# Tuning an antibody Fv against a Chitinimonas fimbrial protein

An aspartate in a loop of mostly small and polar residues is the landmark of this site on the fimbrial protein of Chitinimonas arctica. The site also includes an alanine-rich loop and strands bearing a phenylalanine and an arginine.

Target sequence: MPTFGKTCIAQADTWVPLYTAGAGKAPTFNLNMVNCSAGVVTVGFAIGTAGVTNGDRLEFNTPLDPAGQISNVLERTGIQMSAGESIYVRASAANVVDARAYGYED

Starting antibody Fv: VH: QVQLVQSGAEVKKPGASVKVSCKAFGYTFTDDRIHWVRQAPGQGLEWVGWIDWEVDEARYAQKFQGRVTMTRDTSISTAYMELSRLRSDDTAVYYCARENPDLEVGQMDYWGQGTMVTVSS VL: DIQMTQSPSSVSASVGDRVTIACQASQSISNFLNWYQQRPGKAPQLLIYKASNLKSGVPSRFSGSGSGTDFTLTINSLQPEDFATYYCQQNLDGPRTFGGGTKLEIK

Structure prediction before any mutation:
Amino acid sequence: MPTFGKTCIAQADTWVPLYTAGAGKAPTFNLNMVNCSAGVVTVGFAIGTAGVTNGDRLEFNTPLDPAGQISNVLERTGIQMSAGESIYVRASAANVVDARAYGYED
Amino acid sequence: QVQLVQSGAEVKKPGASVKVSCKAFGYTFTDDRIHWVRQAPGQGLEWVGWIDWEVDEARYAQKFQGRVTMTRDTSISTAYMELSRLRSDDTAVYYCARENPDLEVGQMDYWGQGTMVTVSS
Amino acid sequence: DIQMTQSPSSVSASVGDRVTIACQASQSISNFLNWYQQRPGKAPQLLIYKASNLKSGVPSRFSGSGSGTDFTLTINSLQPEDFATYYCQQNLDGPRTFGGGTKLEIK
Repeated sequence: MPTFGKTCIAQADTWVPLYTAGAGKAPTFNLNMVNCSAGVVTVGFAIGTAGVTNGDRLEFNTPLDPAGQISNVLERTGIQMSAGESIYVRASAANVVDARAYGYED
Repeated sequence: QVQLVQSGAEVKKPGASVKVSCKAFGYTFTDDRIHWVRQAPGQGLEWVGWIDWEVDEARYAQKFQGRVTMTRDTSISTAYMELSRLRSDDTAVYYCARENPDLEVGQMDYWGQGTMVTVSS
Repeated sequence: DIQMTQSPSSVSASVGDRVTIACQASQSISNFLNWYQQRPGKAPQLLIYKASNLKSGVPSRFSGSGSGTDFTLTINSLQPEDFATYYCQQNLDGPRTFGGGTKLEIK
């Protein structure tokens, strides 16, 4: 599946846009987030149209274990979004969480 | 226009608590943060913490952990900062400031007028 | 916590001068650095965000530069209203710490 977007989330506690669906598109995608740090980090995931508001969040403050531990990854699959919506990701610490959205749009 | 209006000056004795309010006019908070920053007389700016408006979650500078509580009341668009076990070096002007959610960088673009808190015996 | 160091702590200058103010972070903050101006008796005001972006309404004589650990605020052709205290602030992670401030005084 082609990558829609990937990033290492630079700024802590900030929603970062990862991908915006184009006009007439209805993507289906998977999201992967991994904690690369030695400490517990919380992550968030949302789909919104102009930032993140109530009702947009699919994950918020979800703890990920340190790198090398069992629960250091968030994986969500088969997620659908509409044209004009954007994928947002968030982490509680700077520069330690990689996020990738990948899938297809027809 | 966005406007933040703070409660009036307070005079407190050591060991007391103070609660400062910050009321927003001219917009509806959504995923905003409200920061609190203080400035002792003749000194620089010191970050105290923030509260996330929507999820009622706060972060505090280590120096204030255990003494500060930040809350908000969405029905009246008001944020609060309460500082307990006051001492003389807590004498400062306390500012609230809005973090602009649209810019993704956590900048404080609108500030309240400040609330002078004086702690003296 | 990320420490922010400003220099100089004060500077005297004349109207029309060019002034530079330095800010150094204790670790890389990429470009997550803000600059604020505080006139005497007033609340601070945002001047620059993300190291180099002017807030709407800020005069073009102000500019910011730098990334990583070393940042500079430059004021070209000082005006009477520019005599104030300037603060940098890191906005990457943890407590959003301020520098100690630089007071710009009229000569």

Numbering is sequential along each chain, and the aspartate is target D13. Each candidate is compared with the working design, meaning the best one so far. All structures and binding effects here are computed, and would need experiments to confirm them.

## 1. Heavy-chain R33Y

Heavy-chain R33, in CDR-H1, rests against target D13 and hydrogen-bonds to its backbone, while lying near the like-charged target R90. R33Y vs. the starting design: predicted to be far weaker. No reliable pose emerges, so it is only a guess that the positive charge beside D13 is missed. The arginine stays.

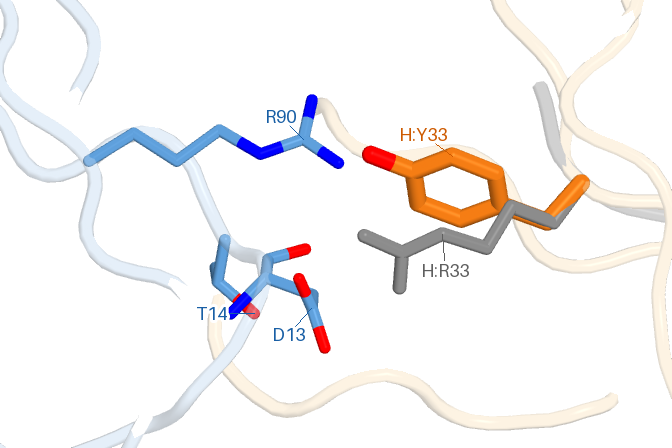
Heavy-chain R33Y laid onto the earlier pose, with the old side chain gray, the new one orange, and target D13, T14 and R90 blue. The close-ups each come from a single predicted structure, whose polar contacts are dashed; only those that persist from model to model count as bonds in the text.

## 2. Light-chain L92Q

Light-chain L92, in CDR-L3, pairs backbone to backbone with target A12 and leans on target A94. The L92Q form is predicted to grip the target more tightly.

Glutamine keeps those contacts and adds a hydrogen bond to the target A10 backbone, probably suiting this loop better than a purely nonpolar side chain. Elsewhere, heavy-chain E54 gains a hydrogen bond to target T53, heavy-chain D52 loses its salt bridge to target R90, and light-chain D93 and R96 lose contacts with target A12. This becomes the working design.

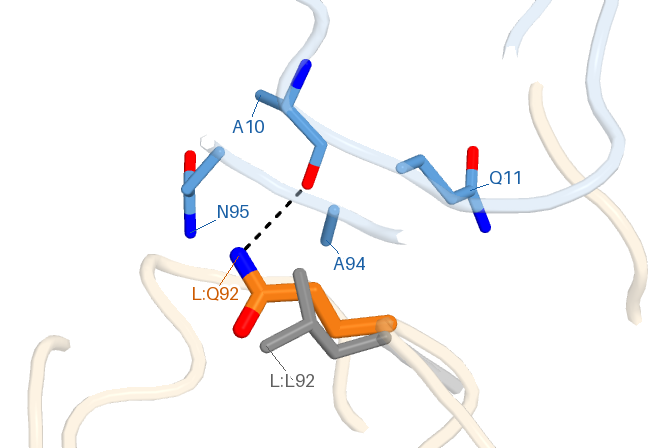
Light-chain L92Q with target A10, Q11, A94 and N95.

## 3. Heavy-chain R33Y on the new background

Heavy-chain R33 still contacts target D13, now with light-chain L92Q in place. The R33Y variant is expected to bind less tightly than the working design.

Tyrosine hydrogen-bonds to target R90 and the D13 backbone. The R90 salt bridge passes from heavy-chain E57 to heavy-chain D52, and heavy-chain E54 loses its bond to target T53. Removing the charge may unsettle this network more than the tyrosine can repay. R33 is kept.

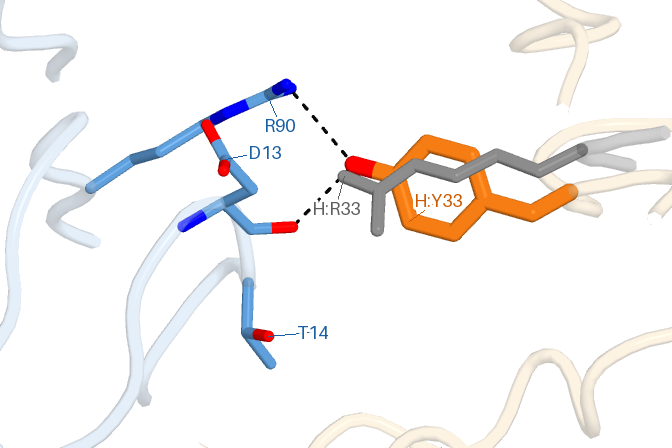
Heavy-chain R33Y with target D13, T14 and R90.

## 4. Heavy-chain W50D

Heavy-chain W50, in CDR-H2, lies against target D13. W50D vs. the working design: weaker, as modelled.

Aspartate finds no lasting contact. Heavy-chain R33, E54 and E57 lose bonds to target D13, T53 and R90 respectively, though heavy-chain D52 regains its R90 bridge. The mutation probably removes a supporting surface while putting an acid near another acid, and it is dropped.

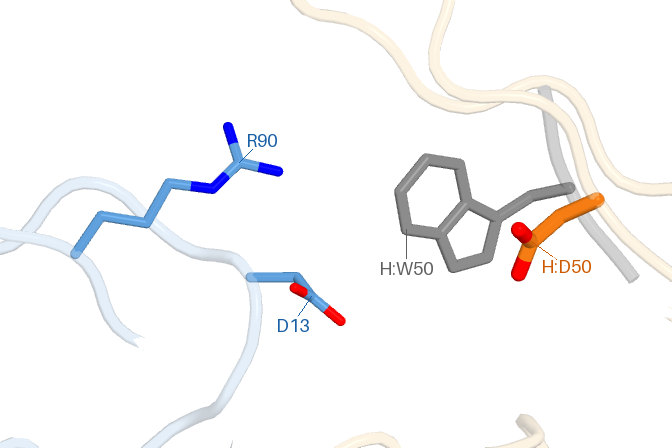
Heavy-chain W50D with target D13 and R90.

## 5. Light-chain D93I

Light-chain D93, in CDR-L3, sits against target A93 and A94 and hydrogen-bonds to the A94 backbone. The D93I form is predicted to hold the target far less tightly. It cannot be placed with confidence, but a bulky, beta-branched side chain may fit poorly so close to the alanine loop. The aspartate remains.

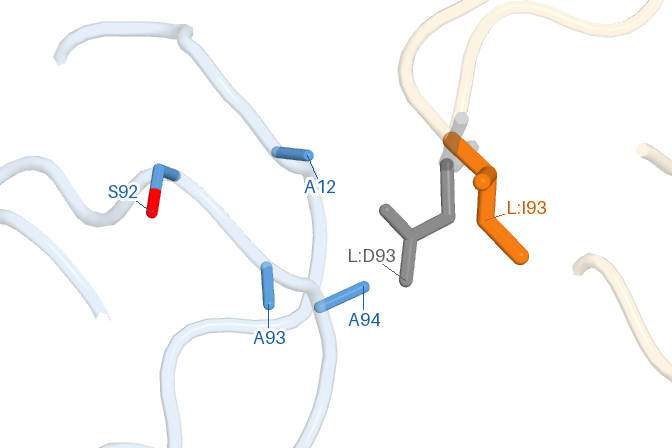
Light-chain D93I with target A12, S92, A93 and A94.

## 6. Light-chain Q92D

Light-chain Q92 bonds to the target backbone at A10 and A12 and touches target A94. The Q92D variant is expected to bind far less tightly than the working design.

There is no dependable pose to inspect. Aspartate is charged, shorter than both leucine and glutamine, and lacks a side-chain hydrogen-bond donor, so it plausibly replaces neither their packing nor the glutamine's bond. Q92 stays.

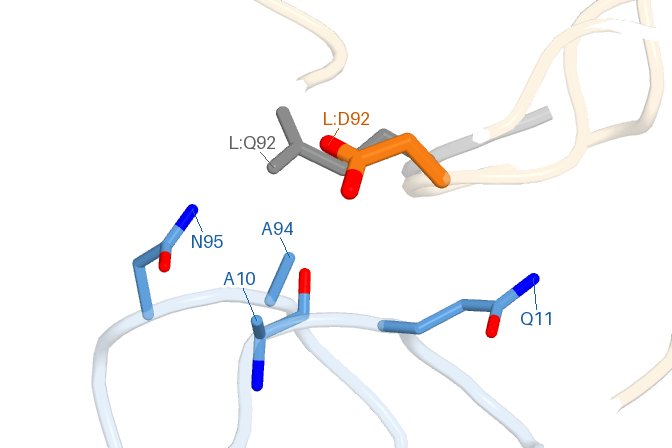
Light-chain Q92D with target A10, Q11, A94 and N95.

## 7. Heavy-chain E57L

Heavy-chain E57, in CDR-H2, lies against target F60, hydrogen-bonds to N61 and forms a salt bridge with R90. E57L vs. the working design: computed to be weaker.

Leucine only grazes N61. Heavy-chain D52 takes over the R90 bridge and light-chain D93 regains contact with target A12, while heavy-chain E54 loses its bond to target T53. Despite the phenylalanine, this patch seems to prefer a long side chain with a polar tip. E57 is retained.

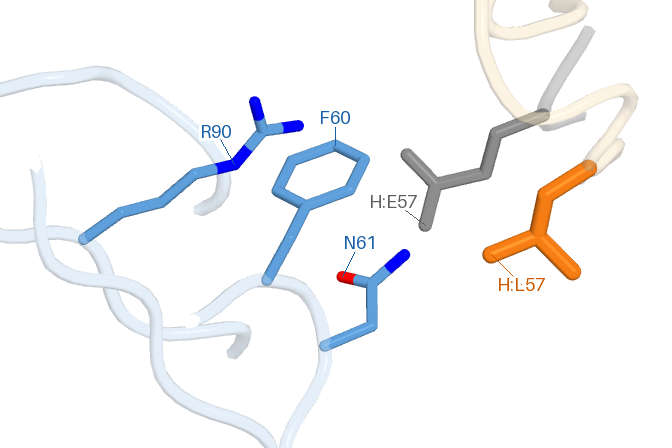
Heavy-chain E57L with target F60, N61 and R90.

## 8. Heavy-chain V105G

In the working design, heavy-chain V105 in CDR-H3 only brushes target Q11 and T14. The V105G form is modelled to grip the target more tightly.

Glycine makes a backbone hydrogen bond to Q11, as valine does in the starting design. Shedding the branched side chain likely lets the loop settle into that bond more easily. V105G joins the working design.

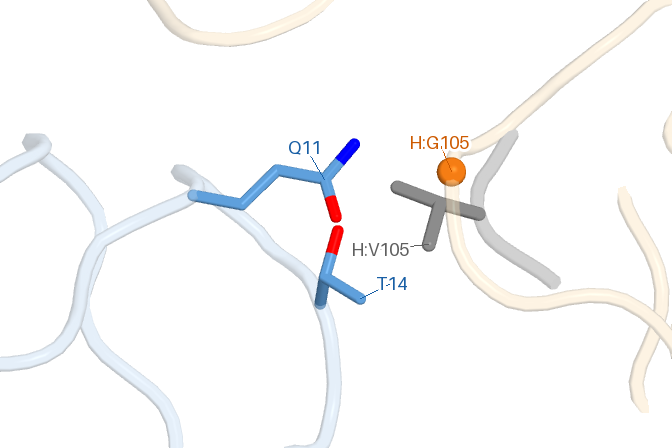
Heavy-chain V105G with target Q11 and T14.

## 9. Light-chain N91A

Light-chain N91, in CDR-L3, hydrogen-bonds to target Q11 through its own backbone. The N91A variant should, by prediction, bind less tightly than the working design. Alanine keeps that bond, so the contacts don't explain the drop. Asparagine may help shape its own loop, and it stays.

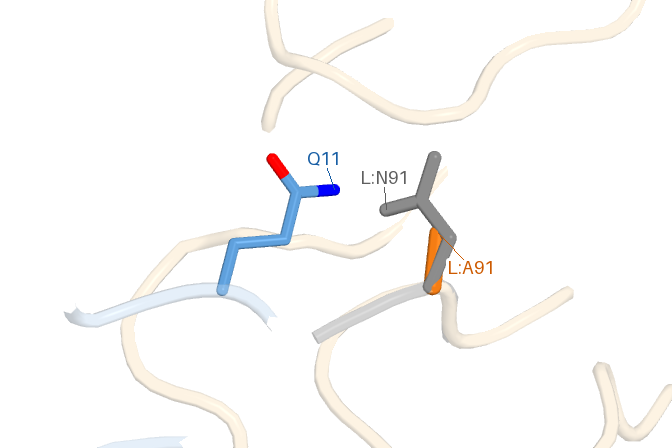
Light-chain N91A with target Q11.

## 10. Heavy-chain D31F

Heavy-chain D31, in CDR-H1, makes glancing contact with target V52. D31F vs. the working design: predicted to be about equivalent. Phenylalanine finds no steady partner, which suggests the position is too peripheral for a ring to help. The mutation is not carried forward.

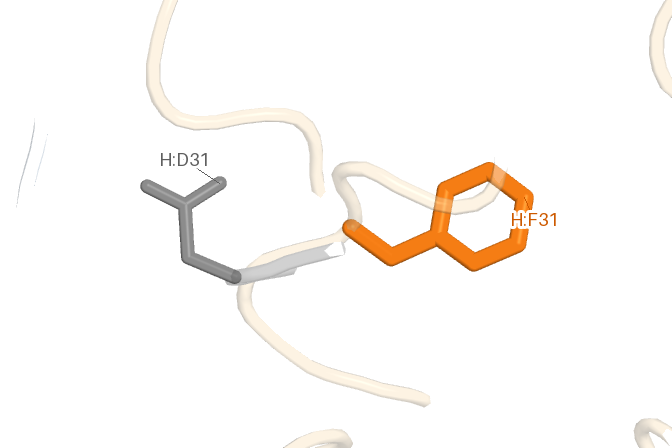
Heavy-chain D31F, with the old binder laid onto the new pose and no target residue close enough to draw.

## 11. Light-chain D93A

Light-chain D93 still rests on target A93 and A94 and bonds to the A94 backbone. The D93A form is computed to grip the target about as tightly as the working design.

Alanine gives up those contacts and just skims target A12. Taken together with D93I, this suggests that avoiding bulk matters more here than the charge or the hydrogen bond. The working design keeps D93.

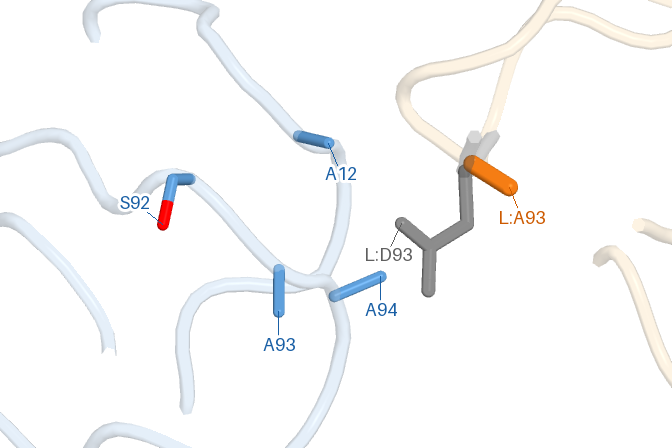
Light-chain D93A with target A12, S92, A93 and A94.

## 12. Heavy-chain W53P

Heavy-chain W53, in CDR-H2, has no persistent contact with the target. The W53P variant is expected to bind more tightly than the working design.

Proline has none either, although light-chain R96 recovers its hydrogen bond to the target A12 backbone. The effect looks indirect: proline may stiffen the loop that presents heavy-chain E54, V55 and E57. W53P is carried forward.

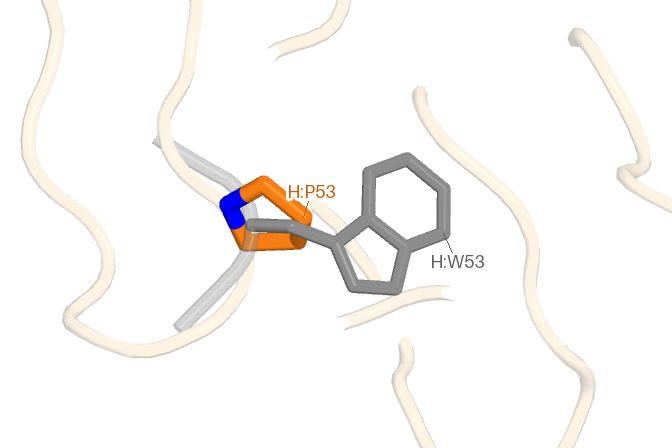
Heavy-chain W53P, with no target residue near enough to draw.

## 13. Heavy-chain E54D

Heavy-chain E54, in CDR-H2, nestles against target T53 and N54, hydrogen-bonds to T53 and the N54 backbone, and forms a salt bridge with target R57. E54D vs. the working design: weaker in the prediction.

Aspartate keeps the salt bridge and bonds to N54, but loses the packing and the T53 bond. Since the charge is unchanged, shorter reach is the likely cause. E54 stays.

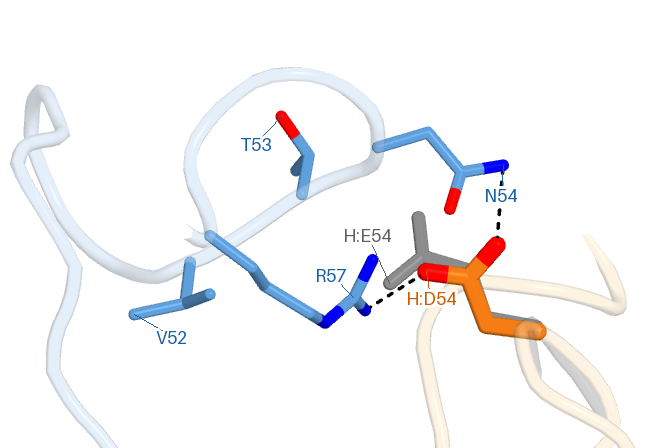
Heavy-chain E54D with target V52, T53, N54 and R57.

## 14. Light-chain F32N

Light-chain F32, in CDR-L1, presses against target A10 and Q11. The F32N form is predicted to hold the target far less tightly. No trustworthy pose results, but a small amide presumably cannot replace the broad nonpolar face of the ring. The mutation is dropped.

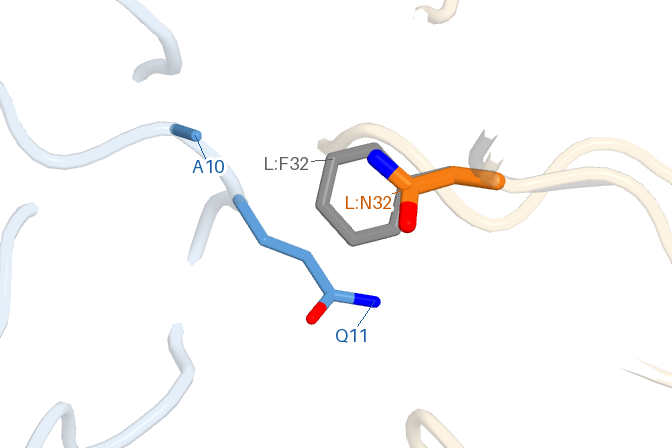
Light-chain F32N laid onto the earlier pose, with target A10 and Q11.

## 15. Light-chain F32H

This candidate puts histidine in place of the same light-chain phenylalanine, which covers target A10 and Q11. The F32H variant is expected to bind far less tightly than the working design.

Histidine still meets Q11 but no longer A10, and light-chain R96 loses its bond to the target A12 backbone. A smaller, more polar ring appears insufficient, so F32 remains.

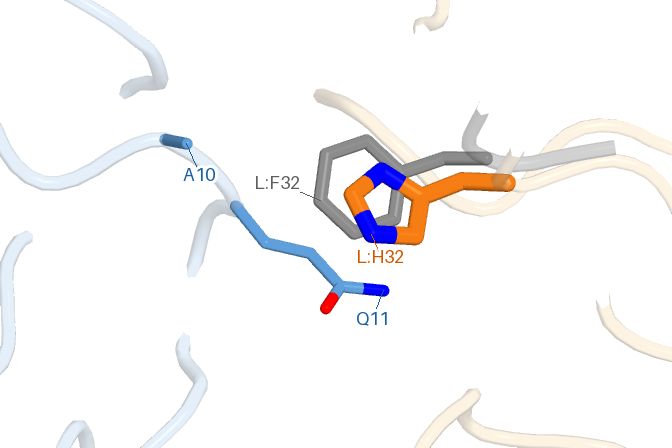
Light-chain F32H with target A10 and Q11.

## What this target wants

The best design overall is light-chain L92Q + heavy-chain V105G + heavy-chain W53P. It is predicted to bind far better than the start, with moderate confidence in the modelled interface.

Final sequence: VH: QVQLVQSGAEVKKPGASVKVSCKAFGYTFTDDRIHWVRQAPGQGLEWVGWIDPEVDEARYAQKFQGRVTMTRDTSISTAYMELSRLRSDDTAVYYCARENPDLEGGQMDYWGQGTMVTVSS VL: DIQMTQSPSSVSASVGDRVTIACQASQSISNFLNWYQQRPGKAPQLLIYKASNLKSGVPSRFSGSGSGTDFTLTINSLQPEDFATYYCQQNQDGPRTFGGGTKLEIK

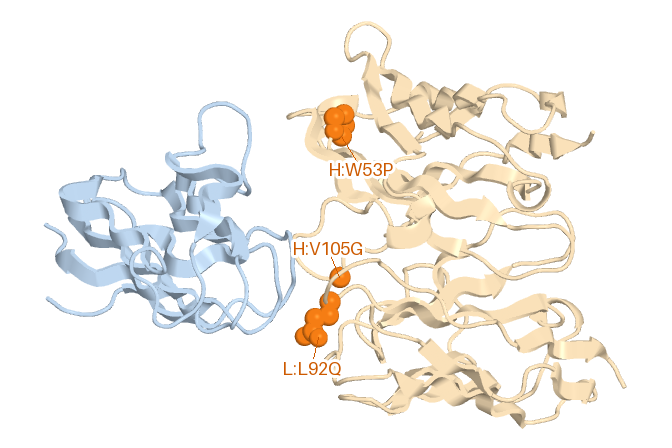
The final complex, with the target pale blue, the binder pale orange and the side chains that differ from the start as orange spheres.

Along the target's A10 to D13 loop, the predictions favor backbone hydrogen bonds supported by large rings. That means phenylalanine at light-chain 32, a long neutral donor such as glutamine at light-chain 92, and heavy-chain R33 and W50 beside target D13. Asparagine is preferred to alanine at light-chain 91.

Across the rest of the site, they favor glutamates: heavy-chain E54 for target T53, N54 and R57, and heavy-chain E57 for target F60, N61 and R90. Glycine at heavy-chain 105 and proline at heavy-chain 53 are also preferred, probably for loop shape.

The predictions argue against tyrosine at heavy-chain 33, aspartate at heavy-chain 50 or light-chain 92, a shorter acid at heavy-chain 54, leucine at heavy-chain 57, and smaller polar residues at light-chain 32. At light-chain 93, they favor keeping the side chain small, either aspartate or alanine, and avoiding branched bulk against the target's alanine loop.